# Editing a nanobody against D,D-heptose 1,7-bisphosphate phosphatase

The target was D,D-heptose 1,7-bisphosphate phosphatase from an unclassified Planctomycetota bacterium.

Target sequence: MIDPRADGRLAHLPSHLKLALLDRDGTILDETGYLVDPKRVVLLPGAARAVARLNAAGVPVAVVTNQSAIARGMLDEAGLERIHSRLADELAHEEAHVDLWLFAPYHPDHCEPDPKEAERRKPGAGMLREALEHFGVAAGDAVTIGDSDRDLVAGERAGVASLLVLTGKGASELERAQARLGHDPACARDLAEAVELALAAGR

Starting nanobody, numbered sequentially: QVQLQESGGGLVQAGGSLRLSCAASGNISRNDLMGWYRQAPGKEREFVAGIVRDFTYYADSVKGRFTISRDNAKNTVYLQMNSLKPEDTAVYYCAAFLSLSDTDYWGQGTQVTVSS

Predicted starting complex, target first:
């Protein structure tokens, strides 16, 4: 693979990746609307192997996910914990693991105003900053990967390089992401390709 | 911009049935969640049922009695309410949760009263 940074389109990727911040829905999991039932956990093709690839490279993996279903009364935190336990089990079947699970249960239209929770919810950068602090990783050494413009904007706000995956909502999000960012977003077909680009950077 | 208009509320005896409709105007995608909430006097508004694509969601208190459906051609969502109980008495609100804009829209509500 040609070093992605040499093409200029991906020049912002870290030269020595030290943390991967992954969206859940449409990136690791098949996009199903609002996941509320652990039995409906379905990995996207190649997602577990992509996470395993990061694990094998010694790169910590954090999941950072907006969970508006909680604010909307469709799911509680115990239910989310059961979903993430099932997801961890599914990943473990392919010898993959996630090192940190972060979620944002807040939605401004369903909750009392809370500036800290509003910053936590993507496109706010709060979860990304929490993960960086947890692992002791500089923003320039991390990558965030997701299927929505909110993931890319959160990355920009945290100073973290971002990649849009075209799974889930990603293909339909491209035009809106370009408008919100003011430039073309860096893209990958899926999580597997995004991980290979991020690991190849600087080689 | 989205506007939502509920209809079909009214007074019904316990054990009866009622069908609520929510006509939506504006751009709503099959990937957007549409749903029903209800608020009884003195209580917080609670989730009742939702639909996105082919997936449906129900609060435990209504499972087996209520059915949500959508007619995409008419841009309308329905709530079929069977085996109604006095506890189902509430103002029922239609909601649309737009995925791309992360914006929620609400109807004005329609009263359902279930007499014992």

All structures and binding effects described here came from computational predictions, not measurements.

## p.Tyr57Met and p.Phe97Glu

The binder's Tyr57, in CDR2, hydrogen-bonded to the backbone of target Tyr34 and lay against Tyr34, Val36 and Met74. Its CDR3 residue Phe97 rested on target Arg72 and His110. With methionine and glutamate in their places, the variant was predicted to bind much more weakly.

No reliable binding pose emerged. Losing both aromatic rings may have removed too much packing, and the starting sequence remained the working design.

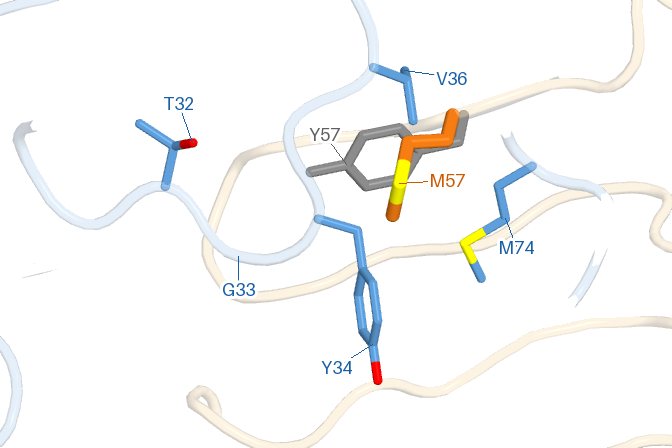
The p.Tyr57Met edit near target Tyr34, Val36 and Met74, with the old side chain gray, the new one orange and target residues blue. Only one of the repeated predictions is pictured each time, with dashes for its possible hydrogen bonds; the discussion ignores those that don't recur across predictions.

## p.Leu33Ile and p.Asp104Tyr

Leu33, in the binder's CDR1, touched target Tyr34 and Met74. Asp104, in CDR3, formed a salt bridge with target Arg72 and hydrogen bonds with Asp109 and His110. The modelled interaction became far weaker, and both edits were dropped.

The nanobody could not be placed with confidence. Tyrosine may have been too bulky for this polar site, though the isoleucine could also have contributed.

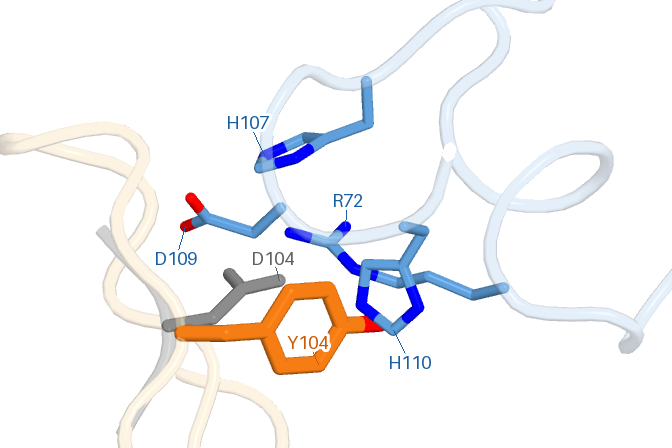
The p.Asp104Tyr edit, overlaid on the earlier pose, near target Arg72, Asp109 and His110.

## p.Phe55Tyr and p.Ser99Phe

The binder's Phe55, in CDR2, lay against target Thr32 and Arg40, while Ser99, in CDR3, only grazed target Arg150 and Lys169. Predicted binding weakened, so the working design stood.

Tyr55 kept the same partners, and Phe99 reached target Glu31, Gly33 and Lys169. Binder Leu100 also met Lys169, but Asp104 lost its packing and backbone hydrogen bond with target Asp109. The new contacts may have come at the cost of shifting CDR3.

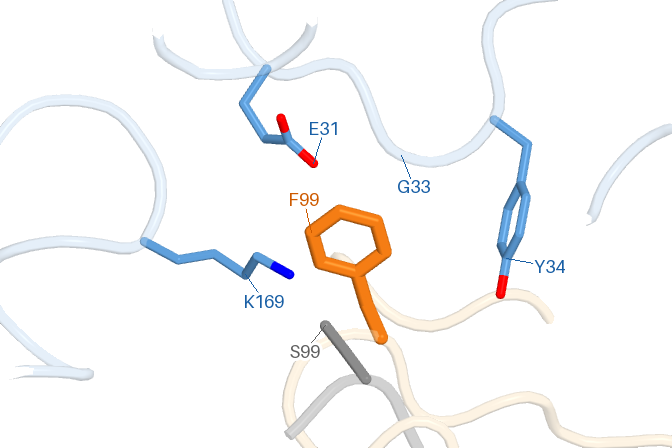
The p.Ser99Phe edit near target Glu31, Gly33 and Lys169.

## p.Leu33Asp and p.Val52Ile

These edits put a charge at binder Leu33, which touched target Tyr34 and Met74, and enlarged CDR2's Val52, which brushed target Gly33. The variant was predicted to bind far more weakly and was set aside.

It had no dependable pose. A carboxylate is costly to bury against aromatic and methionine side chains, making Asp33 a plausible cause.

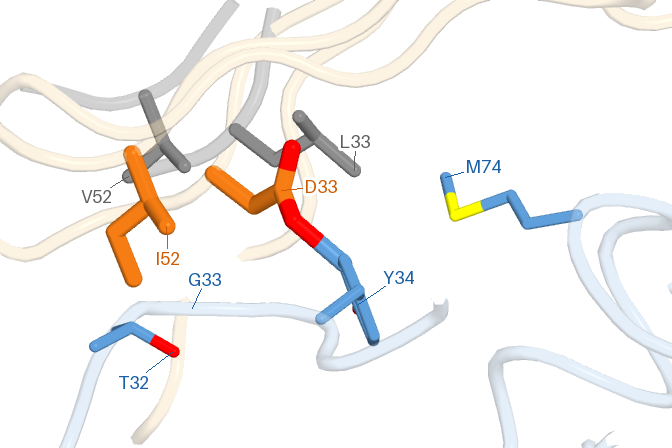
The p.Leu33Asp and p.Val52Ile edits near target Gly33, Tyr34 and Met74.

## p.Leu33Ile and p.Ser99Asn

Here binder Leu33, beside target Tyr34 and Met74, became its isomer, and Ser99, at the fringe of target Arg150 and Lys169, became asparagine. The modelled interaction got weaker, and neither edit was kept.

Ile33 retained both partners and Asn99 remained peripheral, but binder Asp104 lost its backbone hydrogen bond to target Asp109. Isoleucine branches closer to the backbone than leucine and may have fitted less well.

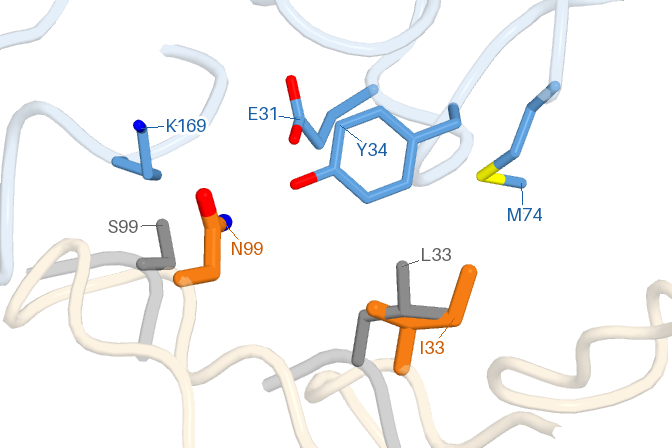
The p.Leu33Ile and p.Ser99Asn edits near target Glu31, Tyr34, Met74 and Lys169.

## p.Ser99Tyr and p.Thr103Lys

Both CDR3 residues made only glancing contact, Ser99 with target Arg150 and Lys169, and Thr103 with target Asp109. Predicted binding was essentially unchanged, as was the working design.

Tyr99 hydrogen-bonded to target Glu31 and lay against Glu31 and Lys169, while Lys103 found no lasting partner. A hydrogen bond at an exposed edge competes with water, which may explain the lack of gain.

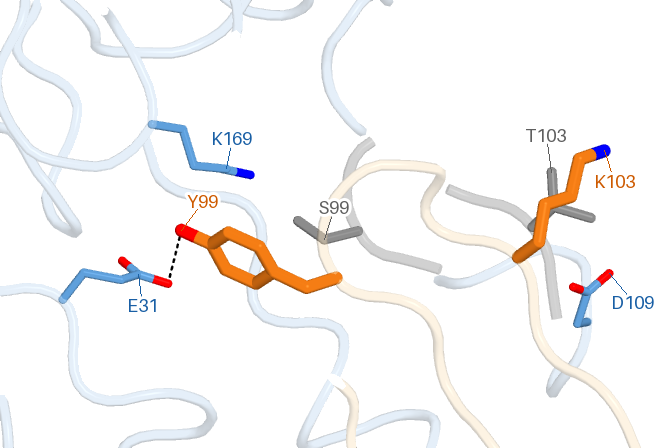
The p.Ser99Tyr and p.Thr103Lys edits near target Glu31, Asp109 and Lys169.

## p.Phe97Gln and p.Asp102Asn

Binder Phe97 rested on target Arg72 and His110, and Asp102, also in CDR3, had a salt bridge to target Arg121 and a hydrogen bond to His107. With amides at both positions, the modelled interaction weakened sharply. The variant was discarded.

Gln97 hydrogen-bonded to Arg72 and His110 but no longer packed against the histidine, and Asn102 held only a hydrogen bond to Arg121. Neutral polar contacts were apparently poor substitutes for a ring and a charge.

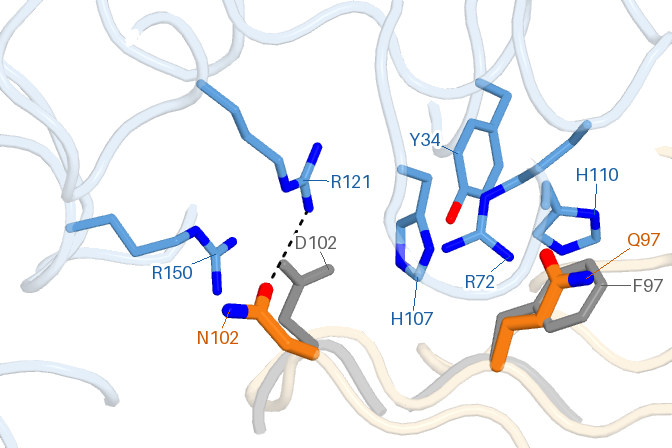
The p.Phe97Gln and p.Asp102Asn edits near target Arg72, His107, His110 and Arg121.

## p.Tyr57His and p.Asp104Ser

Binder Tyr57 spanned target Tyr34, Val36 and Met74. Asp104 paired with target Arg72 but also sat close to the like-charged Asp109. The variant was predicted to bind about as tightly as the working design, which stayed in place.

His57 kept only Met74, and binder Val52 settled against target Gly33. Ser104 gave up the salt bridge but hydrogen-bonded to Asp109 and His110. Relief from charge repulsion may have offset the losses.

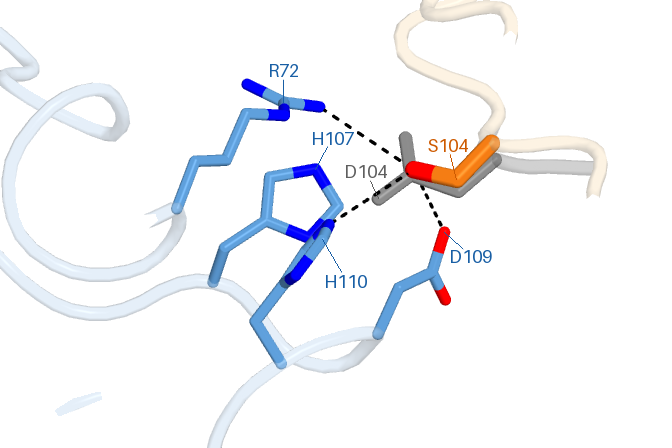
The p.Asp104Ser edit near target Arg72, Asp109 and His110.

## p.Tyr57Leu and p.Leu100Val

Besides packing against target Val36 and Met74, binder Tyr57 touched and hydrogen-bonded to Tyr34. Leu100, in CDR3, made a backbone hydrogen bond to target Arg176. This variant was predicted to bind more tightly, and it became the working design.

Leu57 touched just Val36, and Val100 packed against Arg176. Binder Phe97 gained target Met74, while Arg53 lost its packing on target Thr32. The smaller side chains may have let the surfaces settle together better, although neither edit was tested alone.

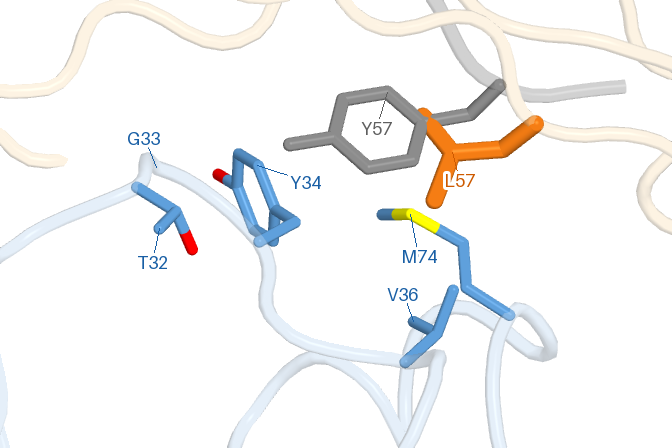
The p.Tyr57Leu edit near target Tyr34, Val36 and Met74.

## p.Phe55Leu and p.Leu98Asn

Binder Phe55 lay across target Thr32 and Arg40, whereas Leu98, in CDR3, had no persistent target contact. The modelled interaction got weaker, and the edits were not carried forward.

Leu55 held Arg40 but lost Thr32, and Asn98 stayed out of contact. Binder Arg53 gained a salt bridge to target Glu31, which evidently did not compensate. The lost packing or an indirect effect on CDR3 could have been responsible.

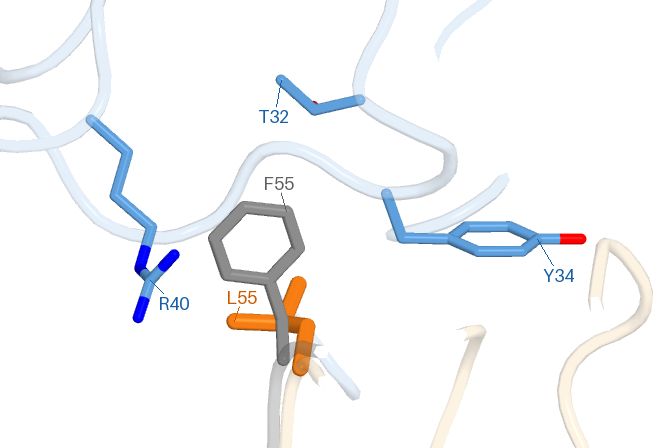
The p.Phe55Leu edit near target Thr32, Tyr34 and Arg40.

## p.Leu33Phe and p.Phe55Ile

A ring was added at binder Leu33, next to target Tyr34 and Met74, and removed at Phe55, next to target Thr32 and Arg40. The modelled interaction got stronger, and both edits joined p.Tyr57Leu and p.Leu100Val in the working design.

Both new residues kept the same partners, so the contacts alone did not explain the gain. Phenylalanine may have filled the space beside Tyr34 and Met74 more fully, and Ile55 preserved the Thr32 contact that leucine had lost.

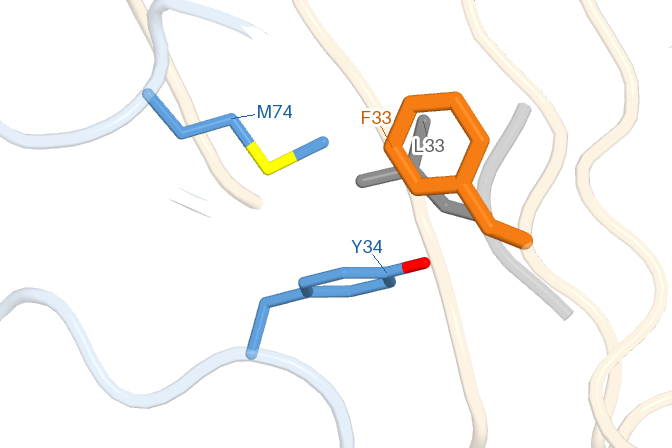
The p.Leu33Phe edit near target Tyr34 and Met74.

## p.Val52Ile and p.Phe97Arg

Binder Val52 skimmed target Thr32, Gly33 and Tyr34, and Phe97 sat against target Arg72, Met74 and His110. Predicted binding fell steeply, leaving the working design as it was.

Ile52 made no stable contact. Arg97 hydrogen-bonded to target Tyr34 but lost Met74 and His110 and brought its positive charge close to Arg72. Binder Val100 also stopped packing against target Arg176. Repulsion and lost packing probably outweighed the new bond.

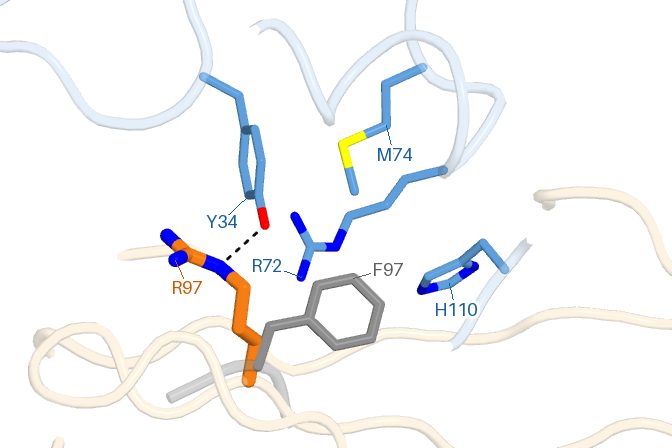
The p.Phe97Arg edit near target Tyr34, Arg72, Met74 and His110.

## p.Phe33Asp and p.Asp102Thr

Binder Phe33 covered target Tyr34 and Met74. In the working design, Asp102 formed salt bridges with target Arg72 and Arg121 and hydrogen-bonded to His107. The variant was predicted to bind much more weakly and was not kept.

Asp33 lost Met74, and Thr102 made only a backbone hydrogen bond to His107. Other contacts shifted, including a new salt bridge from binder Asp54 to target Arg40. In effect, a negative charge had moved from a basic site to a hydrophobic one, likely harming both.

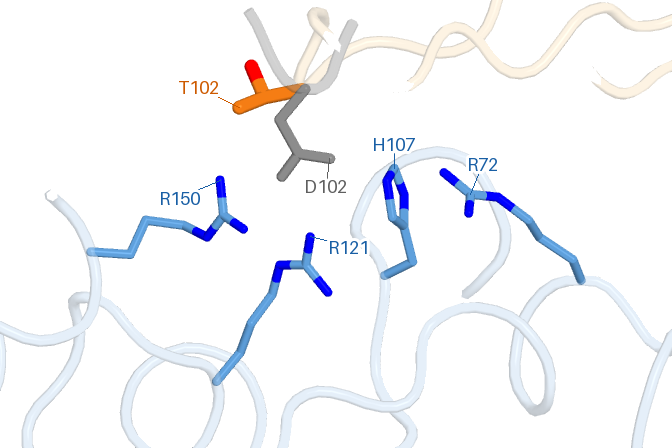
The p.Asp102Thr edit near target Arg72, His107 and Arg121.

## p.Arg53Ser and p.Phe97Ile

By now the binder's Arg53, in CDR2, only brushed target Glu31, while Phe97 touched target Arg72, Met74 and His110. The modelled interaction weakened, and the working design was retained.

Ser53 had no regular partner, and Ile97 reached only Arg72. Binder Ile55 and Val100 lost their packing against target Thr32 and Arg176, respectively. Hydrophobicity alone seemed insufficient at position 97, where a flat ring had spanned more surface.

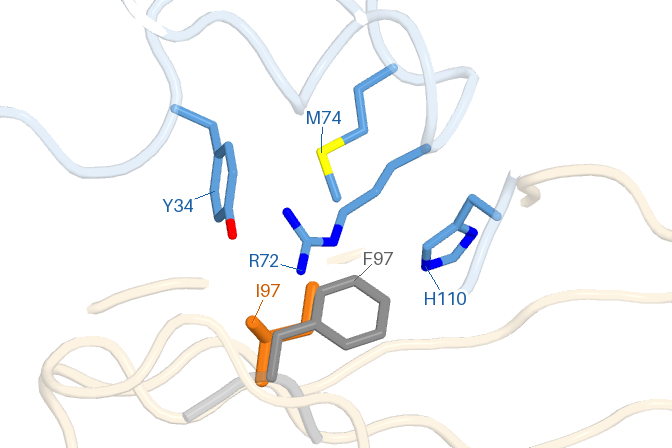
The p.Phe97Ile edit near target Arg72, Met74 and His110.

## p.Phe33Ala and p.Val100Asp

Binder Phe33 lay against target Tyr34 and Met74, and Val100 both packed against target Arg176 and hydrogen-bonded to it through the backbone. Much weaker binding was predicted, so both edits were dropped.

Ala33 still touched both partners, presumably over less area. Asp100 did not pair with Arg176 and merely grazed target Lys169. Binder Asp102 lost target Arg72 and His107, and binder Glu44 approached the like-charged target Glu112, suggesting that the whole pose had shifted.

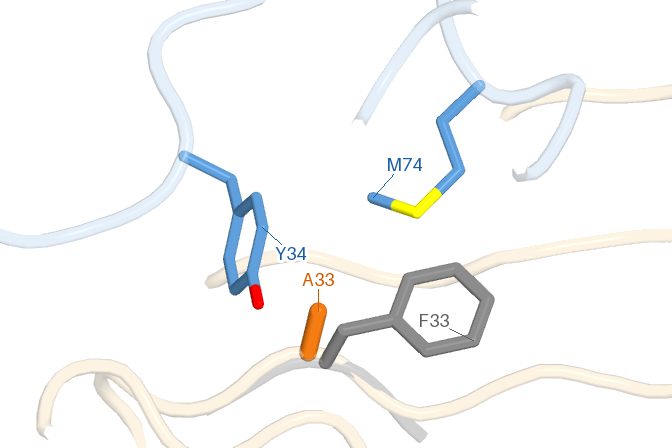
The p.Phe33Ala edit near target Tyr34 and Met74, with the old binder overlaid on the new pose.

## p.Phe33Trp and p.Phe97Tyr

These edits enlarged binder Phe33, beside target Tyr34 and Met74, and Phe97, beside target Arg72, Met74 and His110. The modelled interaction got far weaker, and the variant was set aside.

No trustworthy pose was found. Both original rings touched Met74, so there may have been little room for a larger ring or an added hydroxyl.

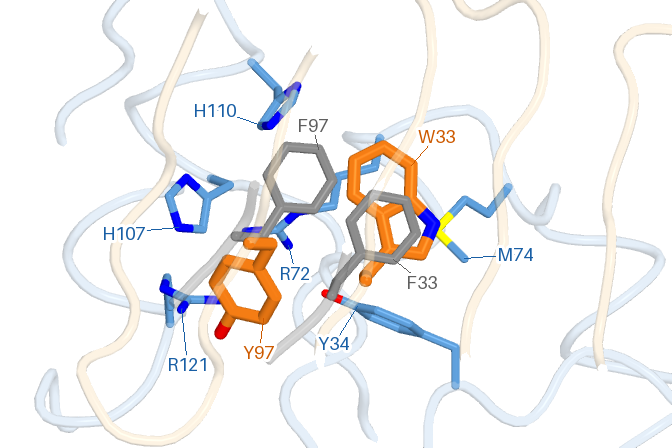
The p.Phe33Trp and p.Phe97Tyr edits near target Tyr34, Arg72, Met74 and His110.

## p.Phe97Glu and p.Asp102Leu

Binder Phe97 packed against target Arg72, Met74 and His110, while Asp102 engaged target Arg72, His107 and Arg121. With glutamate and leucine there, the nanobody was predicted to bind far more weakly, and neither edit was adopted.

The prediction gave no convincing pose. Glutamate probably could not replace the ring's packing, and leucine had no charge to offer the arginines.

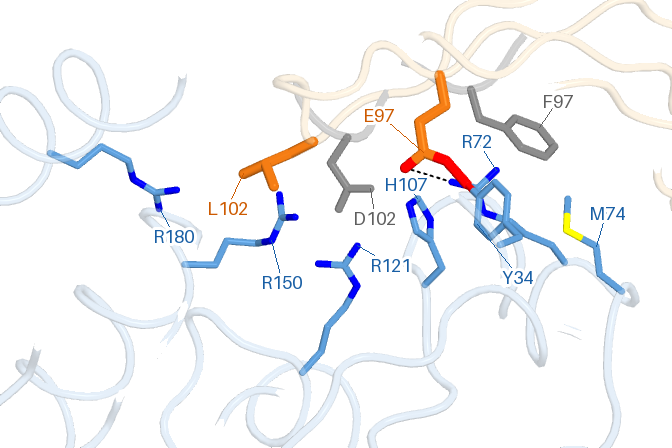
The p.Phe97Glu and p.Asp102Leu edits near target Arg72, Met74, His107 and Arg121.

## The final design

The best design carried p.Leu33Phe, p.Phe55Ile, p.Tyr57Leu and p.Leu100Val. It had a confidently modelled interface and was predicted to bind much more tightly than the starting nanobody.

Final sequence: QVQLQESGGGLVQAGGSLRLSCAASGNISRNDFMGWYRQAPGKEREFVAGIVRDITLYADSVKGRFTISRDNAKNTVYLQMNSLKPEDTAVYYCAAFLSVSDTDYWGQGTQVTVSS

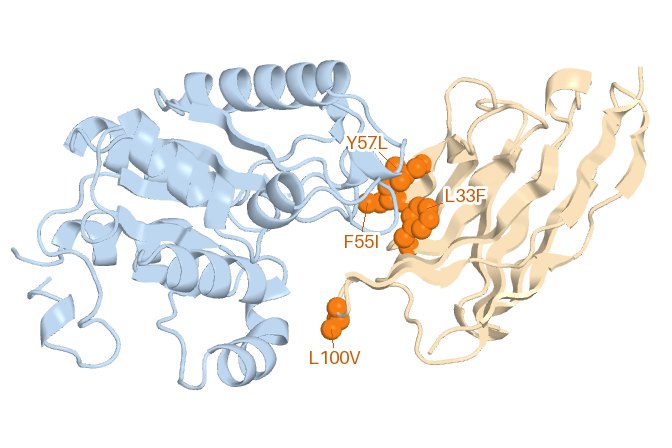
The final complex, with the target pale blue, the binder pale orange and side chains that differ from the start as orange spheres.

## What this target wants from a binder

The predictions favored well-fitted hydrophobic packing around target Tyr34, Arg72 and Met74, with phenylalanine at binder positions 33 and 97. Every variant that replaced Phe97 had weaker predicted binding, and Tyr34 and Met74 seemed poor neighbors for a charge. The binder's framework contributed too, with Tyr37 on target Arg72, Phe47 on Gly73 and Met74, and Trp106 on His110.

They also favored a negative charge at binder position 102, facing target Arg72, His107 and Arg121. Position 104 appeared to suit a small polar residue, either aspartate or serine. Further out, the preferred side chains were aliphatic: Ile55 against target Thr32 and Arg40, Leu57 against Val36, and Val100 against Arg176.

Because edits came in pairs, these preferences remain inferences. The predictions argued against charges at binder positions 33, 97 and 100, against enlarging Phe33, Val52, Phe97 or Asp104, and against neutralizing Asp102. Extra contacts from position 99 brought no predicted gain.